Engineer: The target is the antitoxin HicB: MRYPIKLKQDGKFFLVTFPDIPEAITQGEGEEQALHAAKEALETALDFYFEENRIVPSPSLLKRKQRYVELPVSLAAKVLLLNEMLRQKVRPAELARRLHTTPQEINRLTNIRHTSKIDGIADAMKALGKTLQISAANDLAA

The starting minibinder is: MRRRRERRRAWAIIFDGPDAEETVERLFEEYRRRSGNLTREDMEELKEELERAGIKVRIAEVRR

The two are predicted to dock like this:
């Protein structure tokens, strides 16, 4: 999951905004700090989506040489799970029942501050009728 | 009082309100230009100004 960003330079500072996540703005001194700040700001904004049970917007297609922030793979998997639960209107207790586990375990899978095993997320997706697919591609930043 | 100046800190603003992006962007840039190195106190003042404008705001210091 690669979210496009917009960088606006003001002297030595770069303001960063997200076309797909309008609620988040950050800045940094120099481009490198600004990109690091953008990653943290995106993850902070997603934390609110998870807390509020809101569908996380899908990233827009990247234009050639467009700057972006890539979500950690573990967080991207949690976003897919949250969004699928919300689309199907499946609450943690229902999903826990399907998986023969507790609602607390499901809440951990949809909490970006908890470390979750990828197979746990994949099993939850399968209980929703979805297959979590993994692929590797060449790095776009290269 | 000893000043402790790390490399300049980055701050994130998470806001809620229709058509607020331009206002948040403008004020964030203005505070950065005035202060040069935004403290938590500066960010709380920015938050208060945004809230007076009807924009719900949370601030977060960016971790290294």
């Amino acid at each position: 999951m690669r979210y496009p960003i917009k960088l606006k330079q003001d002297g030595k500072f770069f303001l960063v905004t997200f076309p797909d996540i309008p609620e988040a703005i950050t800045q940094g001194e120099g481009e490198e700090q600004a990109l690091h700040a953008a990653k943290e700001a995106l993850e902070t904004a997603l934390d609110f989506y998870f807390e509020e049970n809101r569908i996380v917007p899908s990233p827009s297609l990247l234009k050639r040489k467009q700057r972006y922030v890539e979500l950690p793979v573990s967080l991207a998997a949690k976003v897919l799970l949250l969004n699928e639960m919300l689309r199907q209107k499946v609450r943690p207790a229902e999903l826990a029942r399907r998986l023969h586990t507790t609602p607390q375990e499901i809440n951990r899978l949809t909490n970006i501050r908890h470390t979750s095993k990828i197979d746990g997320i994949a099993d939850a997706m399968k209980a929703l009728g979805k297959t979590l697919q993994i692929s590797a591609a060449n790095d776009l930043a290269a | 009082m000893r000043r402790r100046r790390e490399r300049r800190r980055a701050w994130a603003i998470i806001f809620d309100g229709p058509d607020a992006e331009e206002t948040v962007e403008r004020l964030f840039e203005e505070y950065r230009r005035r202060s040069g190195n935004l403290t938590r106190e500066d960010m709380e003042e920015l938050k208060e100004e945004l809230e007076r404008a009807g924009i719900k705001v949370r601030i977060a210091e960016v971790r290294r």

Analyst: All structures and binding outcomes here are computed from modelled interfaces, not measured.

Engineer: What do the binder changes A10P, A12I and R63K do to complex formation?

Analyst: They are predicted to favour it, and become the baseline. On the first strand, A12 touches only target A41, while the larger I12 also reaches E40 and T44. In the loops, P10 settles against target Q33 and A37, which alanine only grazes, and position 63's backbone hydrogen bond moves from target H36 to E40. Fuller packing may outweigh binder R8's lost salt bridge.

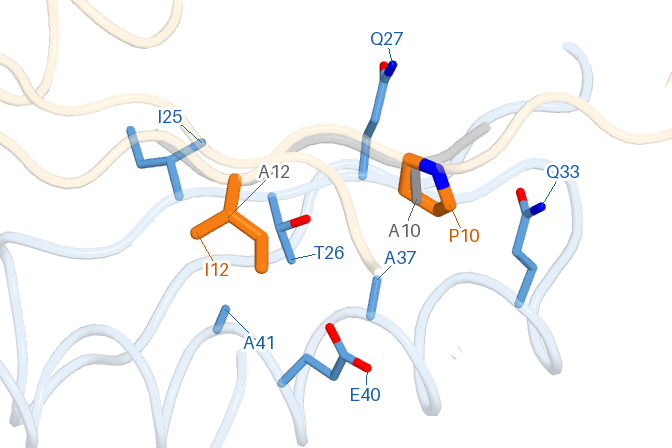
A12I and A10P near target Q33, A37, E40 and A41, with old side chains gray, new ones orange and target residues blue. Dashes in these pictures mark polar contacts in a single prediction; a bond that most other predictions lack is treated as absent in the text.

Engineer: Does E21N with E61S retain, exceed or fall short of the baseline's binding?

Analyst: It is predicted to fall far short. Binder E21 rests on target P22, and E61 skims target E40. The variant has no reliable pose, so the cause is unclear.

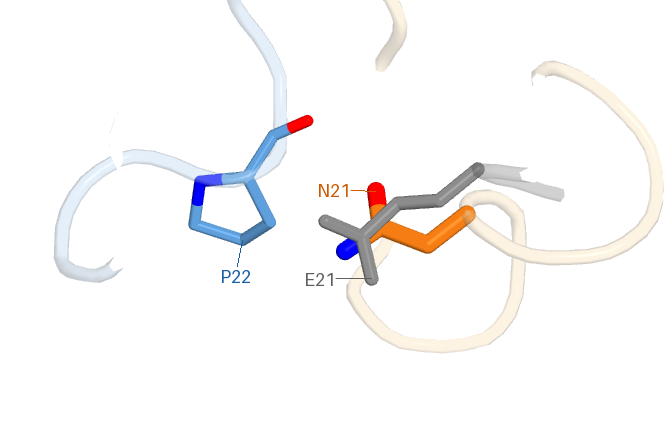
E21N beside target P22.

Engineer: Would I12L with R33H bind less well?

Analyst: Yes, much less well in the prediction, with no dependable pose. Leucine may fit the target helix differently, and the shorter, mostly neutral histidine probably gives up R33's salt bridge to target D10.

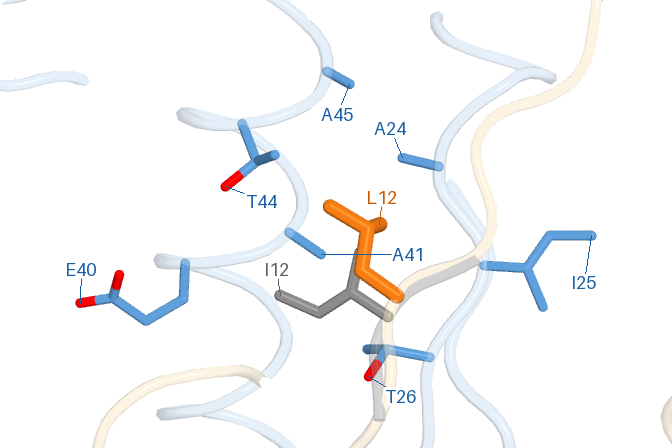
I12L near target E40, A41 and T44.

Engineer: Would you expect E21T, E25A and N37L to loosen the hold?

Analyst: No, the modelled hold tightens greatly, making this the baseline. On the first helix, T21 replaces packing against target P22 with a hydrogen bond to its backbone, while A25 largely withdraws from target L15, T17 and I25. In the loop, N37 has no stable partner, but L37 lies against target F13, Q27 and E29. Burying leucine plausibly helps, though this step doesn't isolate it.

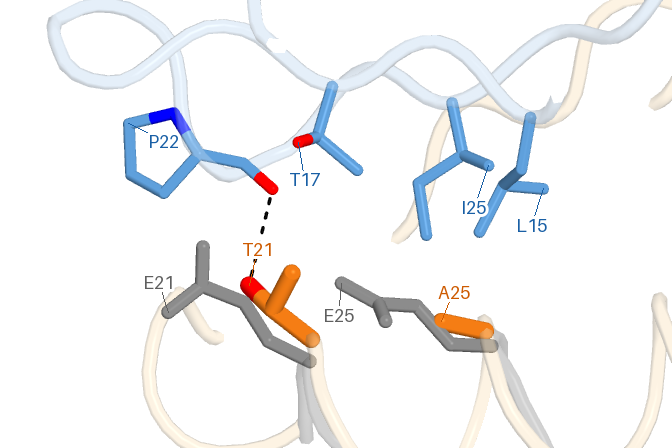
E25A and E21T with target L15, T17, P22 and I25.

Engineer: Are W11H, F15D and E29Y an upgrade?

Analyst: No, a large predicted downgrade, without a trustworthy pose. Aspartate would put negative charge where F15 meets target E23 and I25, and tyrosine cannot keep binder E29's salt bridge to target K8. W11 bonds to target T26 through its backbone, so its replacement is harder to interpret.

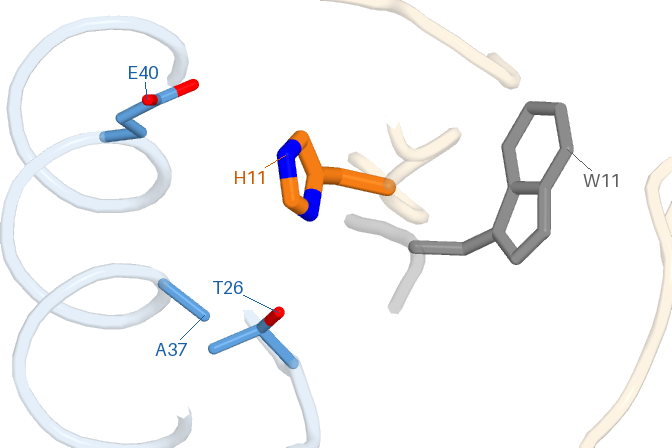
W11H laid onto the earlier pose, near target T26, A37 and E40.

Engineer: How do T21A and E29R affect complex formation?

Analyst: It is predicted to be strongly disfavoured. Alanine loses T21's hydrogen bond to target P22, and arginine turns the salt bridge with target K8 into a pair of like charges. Either could be costly.

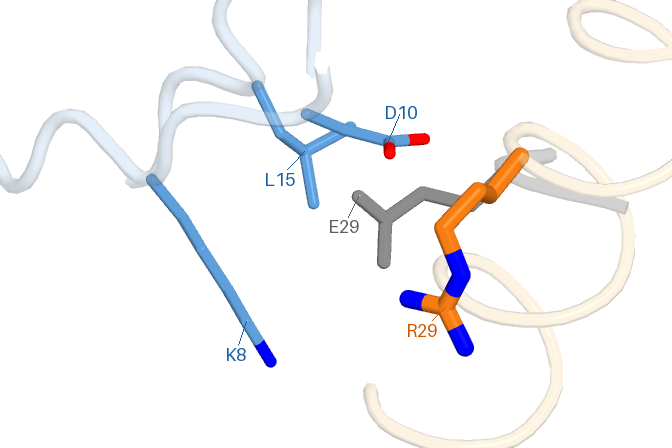
E29R with target K8, D10 and L15.

Engineer: Does I12V with E29F match the baseline?

Analyst: Its computed binding falls far short. The smaller valine keeps target A41 and T44 but loses E40. Phenylalanine lies against target K8, D10 and L15, but offers no charge to pair with the lysine.

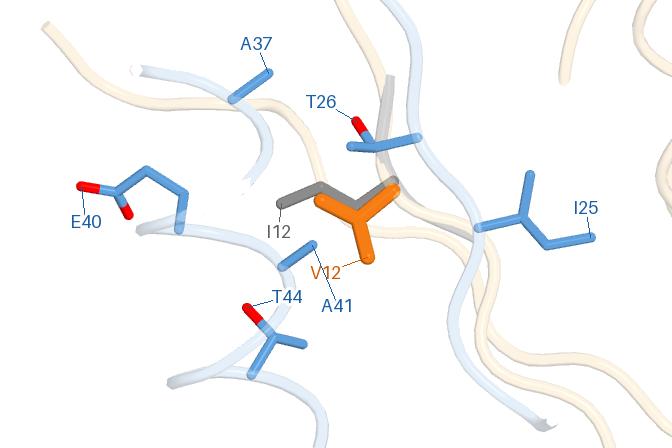
I12V near target E40, A41 and T44.

Engineer: Would a variant with W11N, E61K and R64Y bind less well?

Analyst: Yes, it is expected to bind far less well, and cannot be placed confidently. Binder E61 and R64 only brush target E40 and H36. Replacing W11 might unsettle the strand bonded to target T26, but the contacts don't establish a cause.

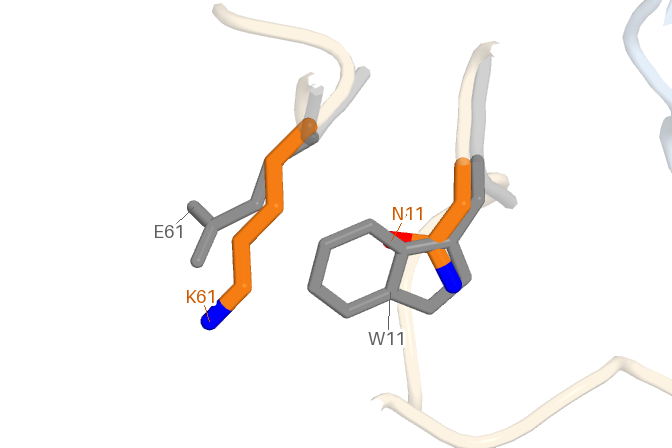
W11N and E61K, with no target residue close enough to draw.

Engineer: Would A25K and L38E loosen the hold?

Analyst: Yes, sharply, by prediction. Lysine reaches target T17 in place of alanine's light touch on L15 and I25, and position 38 loses its faint contact with target Q27. Binder P18 and F28 also come away from target P22 and T26, suggesting a disturbed helix fit.

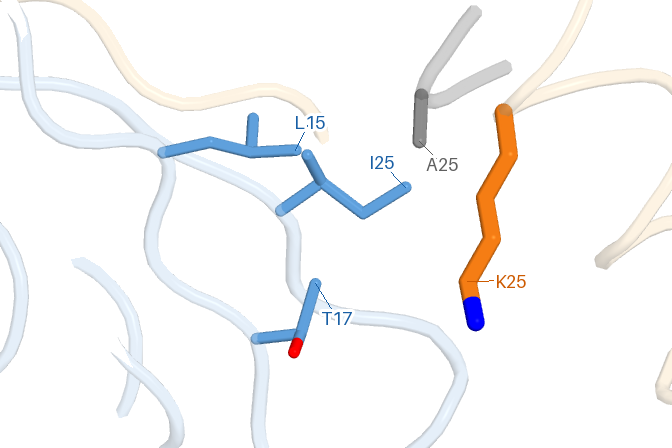
A25K with target L15, T17 and I25.

Engineer: Are A25V, L37N and K63N an upgrade?

Analyst: No, a steep computed downgrade. Valine adds packing against target L15 and I25, but N37 abandons the patch around target F13, and N63 loses the backbone bond to target H36. This fits a useful role for L37.

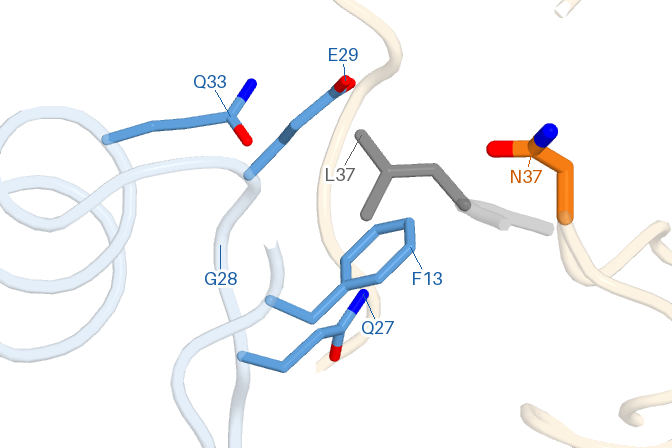
L37N near target F13, Q27 and E29.

Engineer: What is the outlook for complex formation with I12M and R33I?

Analyst: It is predicted to be heavily disfavoured, with no credible pose. Flexible methionine may fit the target helix less snugly than I12, and I33 cannot form a salt bridge with target D10. Either change could be responsible.

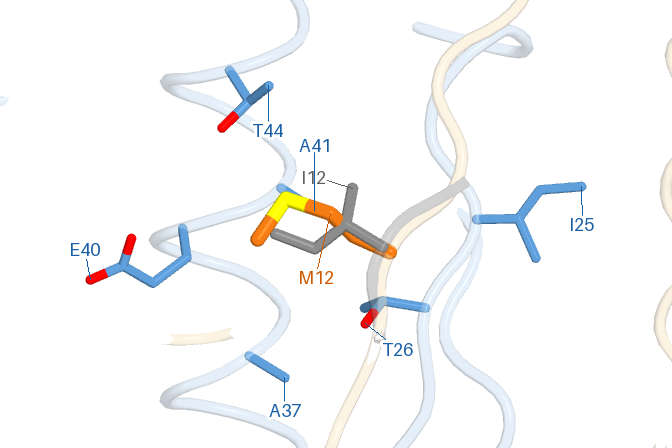
I12M near target E40, A41 and T44.

Engineer: How does F15V with R64Q compare with the baseline?

Analyst: It exceeds it in predicted binding and is carried forward. Valine keeps F15's backbone bond to target E23 and its packing against E23 and I25, while position 64 still only skims target H36. Binder I14 gains target E23 and T21 gains target I25, so a compact, strand-favouring valine may let its neighbours settle closer.

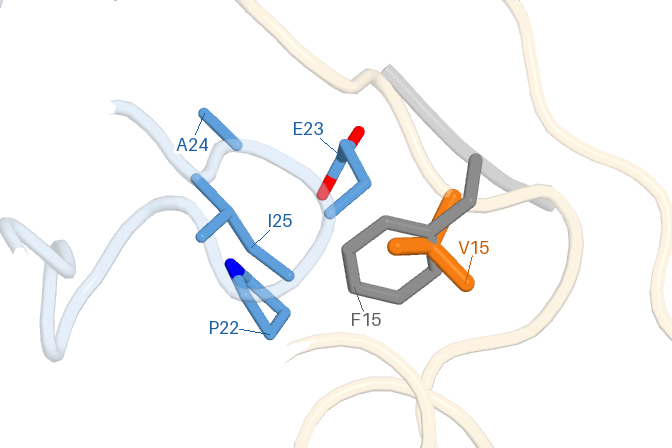
F15V with target P22, E23, A24 and I25.

Engineer: Would E29Q with Y31F bind less well?

Analyst: Yes, predicted binding is weaker. Glutamine stays against target L15 but loses the salt bridge to K8. Binder position 31 has no lasting contact either way, so the missing charge is the likelier cause.

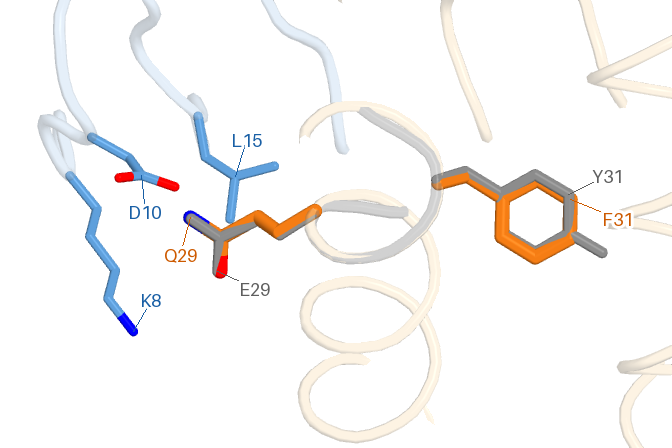
E29Q and Y31F with target K8, D10 and L15.

Engineer: Would you expect R9D and L37F to loosen the hold?

Analyst: Yes, the modelled hold loosens greatly. Phenylalanine loses leucine's contacts with target F13, Q27 and E29, suggesting that hydrophobicity alone isn't enough. Binder position 9 has no stable partner in either form, though its charge reversal could contribute.

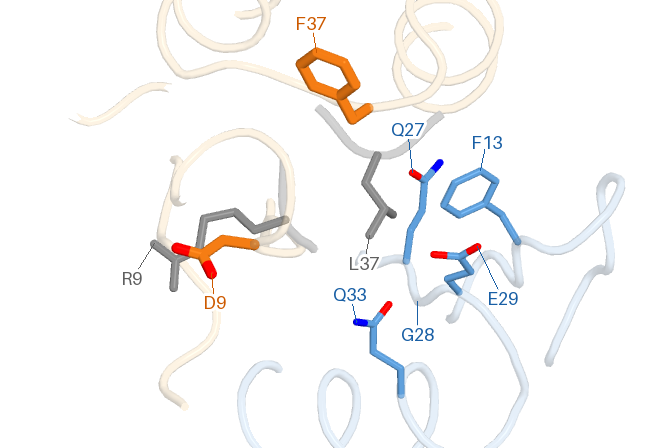
L37F and R9D with target F13, Q27 and E29.

Engineer: Is G17R with R32T an upgrade?

Analyst: Yes, a predicted upgrade, and the new baseline. Threonine gives up R32's salt bridge to target D10, stays against F13 and hydrogen-bonds to Q27. Binder R33 now packs against target D10, perhaps compensating. Loop position 17 makes no steady contact before or after, though an indirect effect is possible.

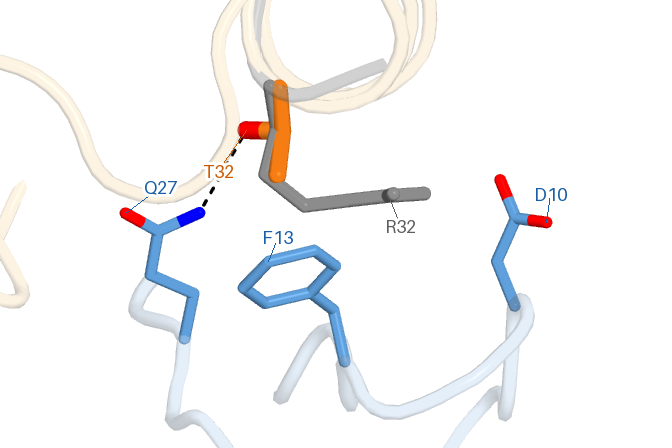
R32T with target D10, F13 and Q27.

Engineer: What do V15L and V24A do to complex formation?

Analyst: They are predicted to leave it about the same, so the baseline stays. Leucine preserves valine's contacts with target E23 and I25. Alanine retreats from target I25, but binder I13 picks up packing there, possibly offsetting the loss.

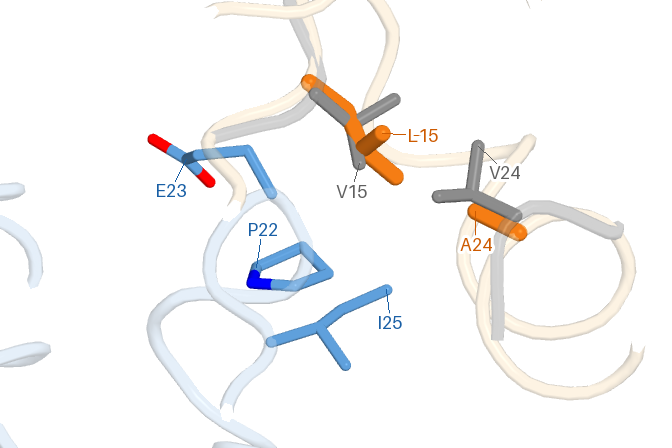
V15L and V24A with target P22, E23 and I25.

Engineer: Do R9A, E29Q and L37I retain the baseline's binding?

Analyst: They are predicted to fall short. Glutamine again forfeits the salt bridge to target K8, and isoleucine only grazes target F13 and E29, where leucine packs. Alanine drops R9's marginal contact with target Q27.

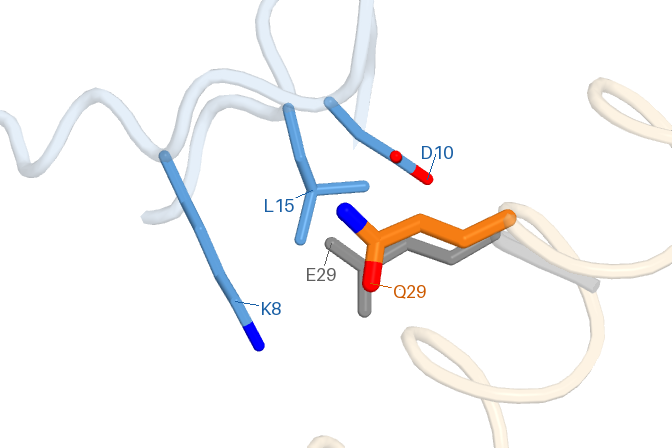
E29Q with target K8, D10 and L15.

Engineer: Which design comes out best overall?

Analyst: The one from the G17R and R32T step, predicted to bind far better than the start. It also carries A10P, A12I, F15V, E21T, E25A, N37L, R63K and R64Q: MRRRRERRRPWIIIVDRPDATETVARLFEEYTRRSGLLTREDMEELKEELERAGIKVRIAEVKQ

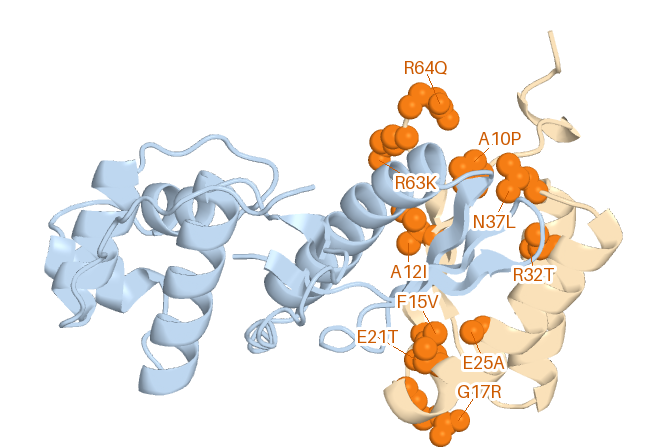
The final complex, with the target pale blue, the binder pale orange and side chains that differ from the start as orange spheres.

Engineer: What does this target want from a binder?

Analyst: The predictions favour a strand at binder positions 11 to 15 whose backbone bonds to target E23, I25 and T26. It carries I12 and I14 against the target helix, and valine or leucine at 15.

On the binder helix, they favour T21 bonding to target P22, a small alanine at 25, aromatic F28 over target L15 and I25, and T32 bonding to target Q27. An acid at 29 and an arginine at 33 complement target K8 and D10. Beyond the helix, L37 covers the patch around target F13.

They argue against removing those two charges, reshaping I12 or L37, replacing W11, enlarging A25 or putting an acid at 15. Every step combines changes, so each single-position preference remains an inference.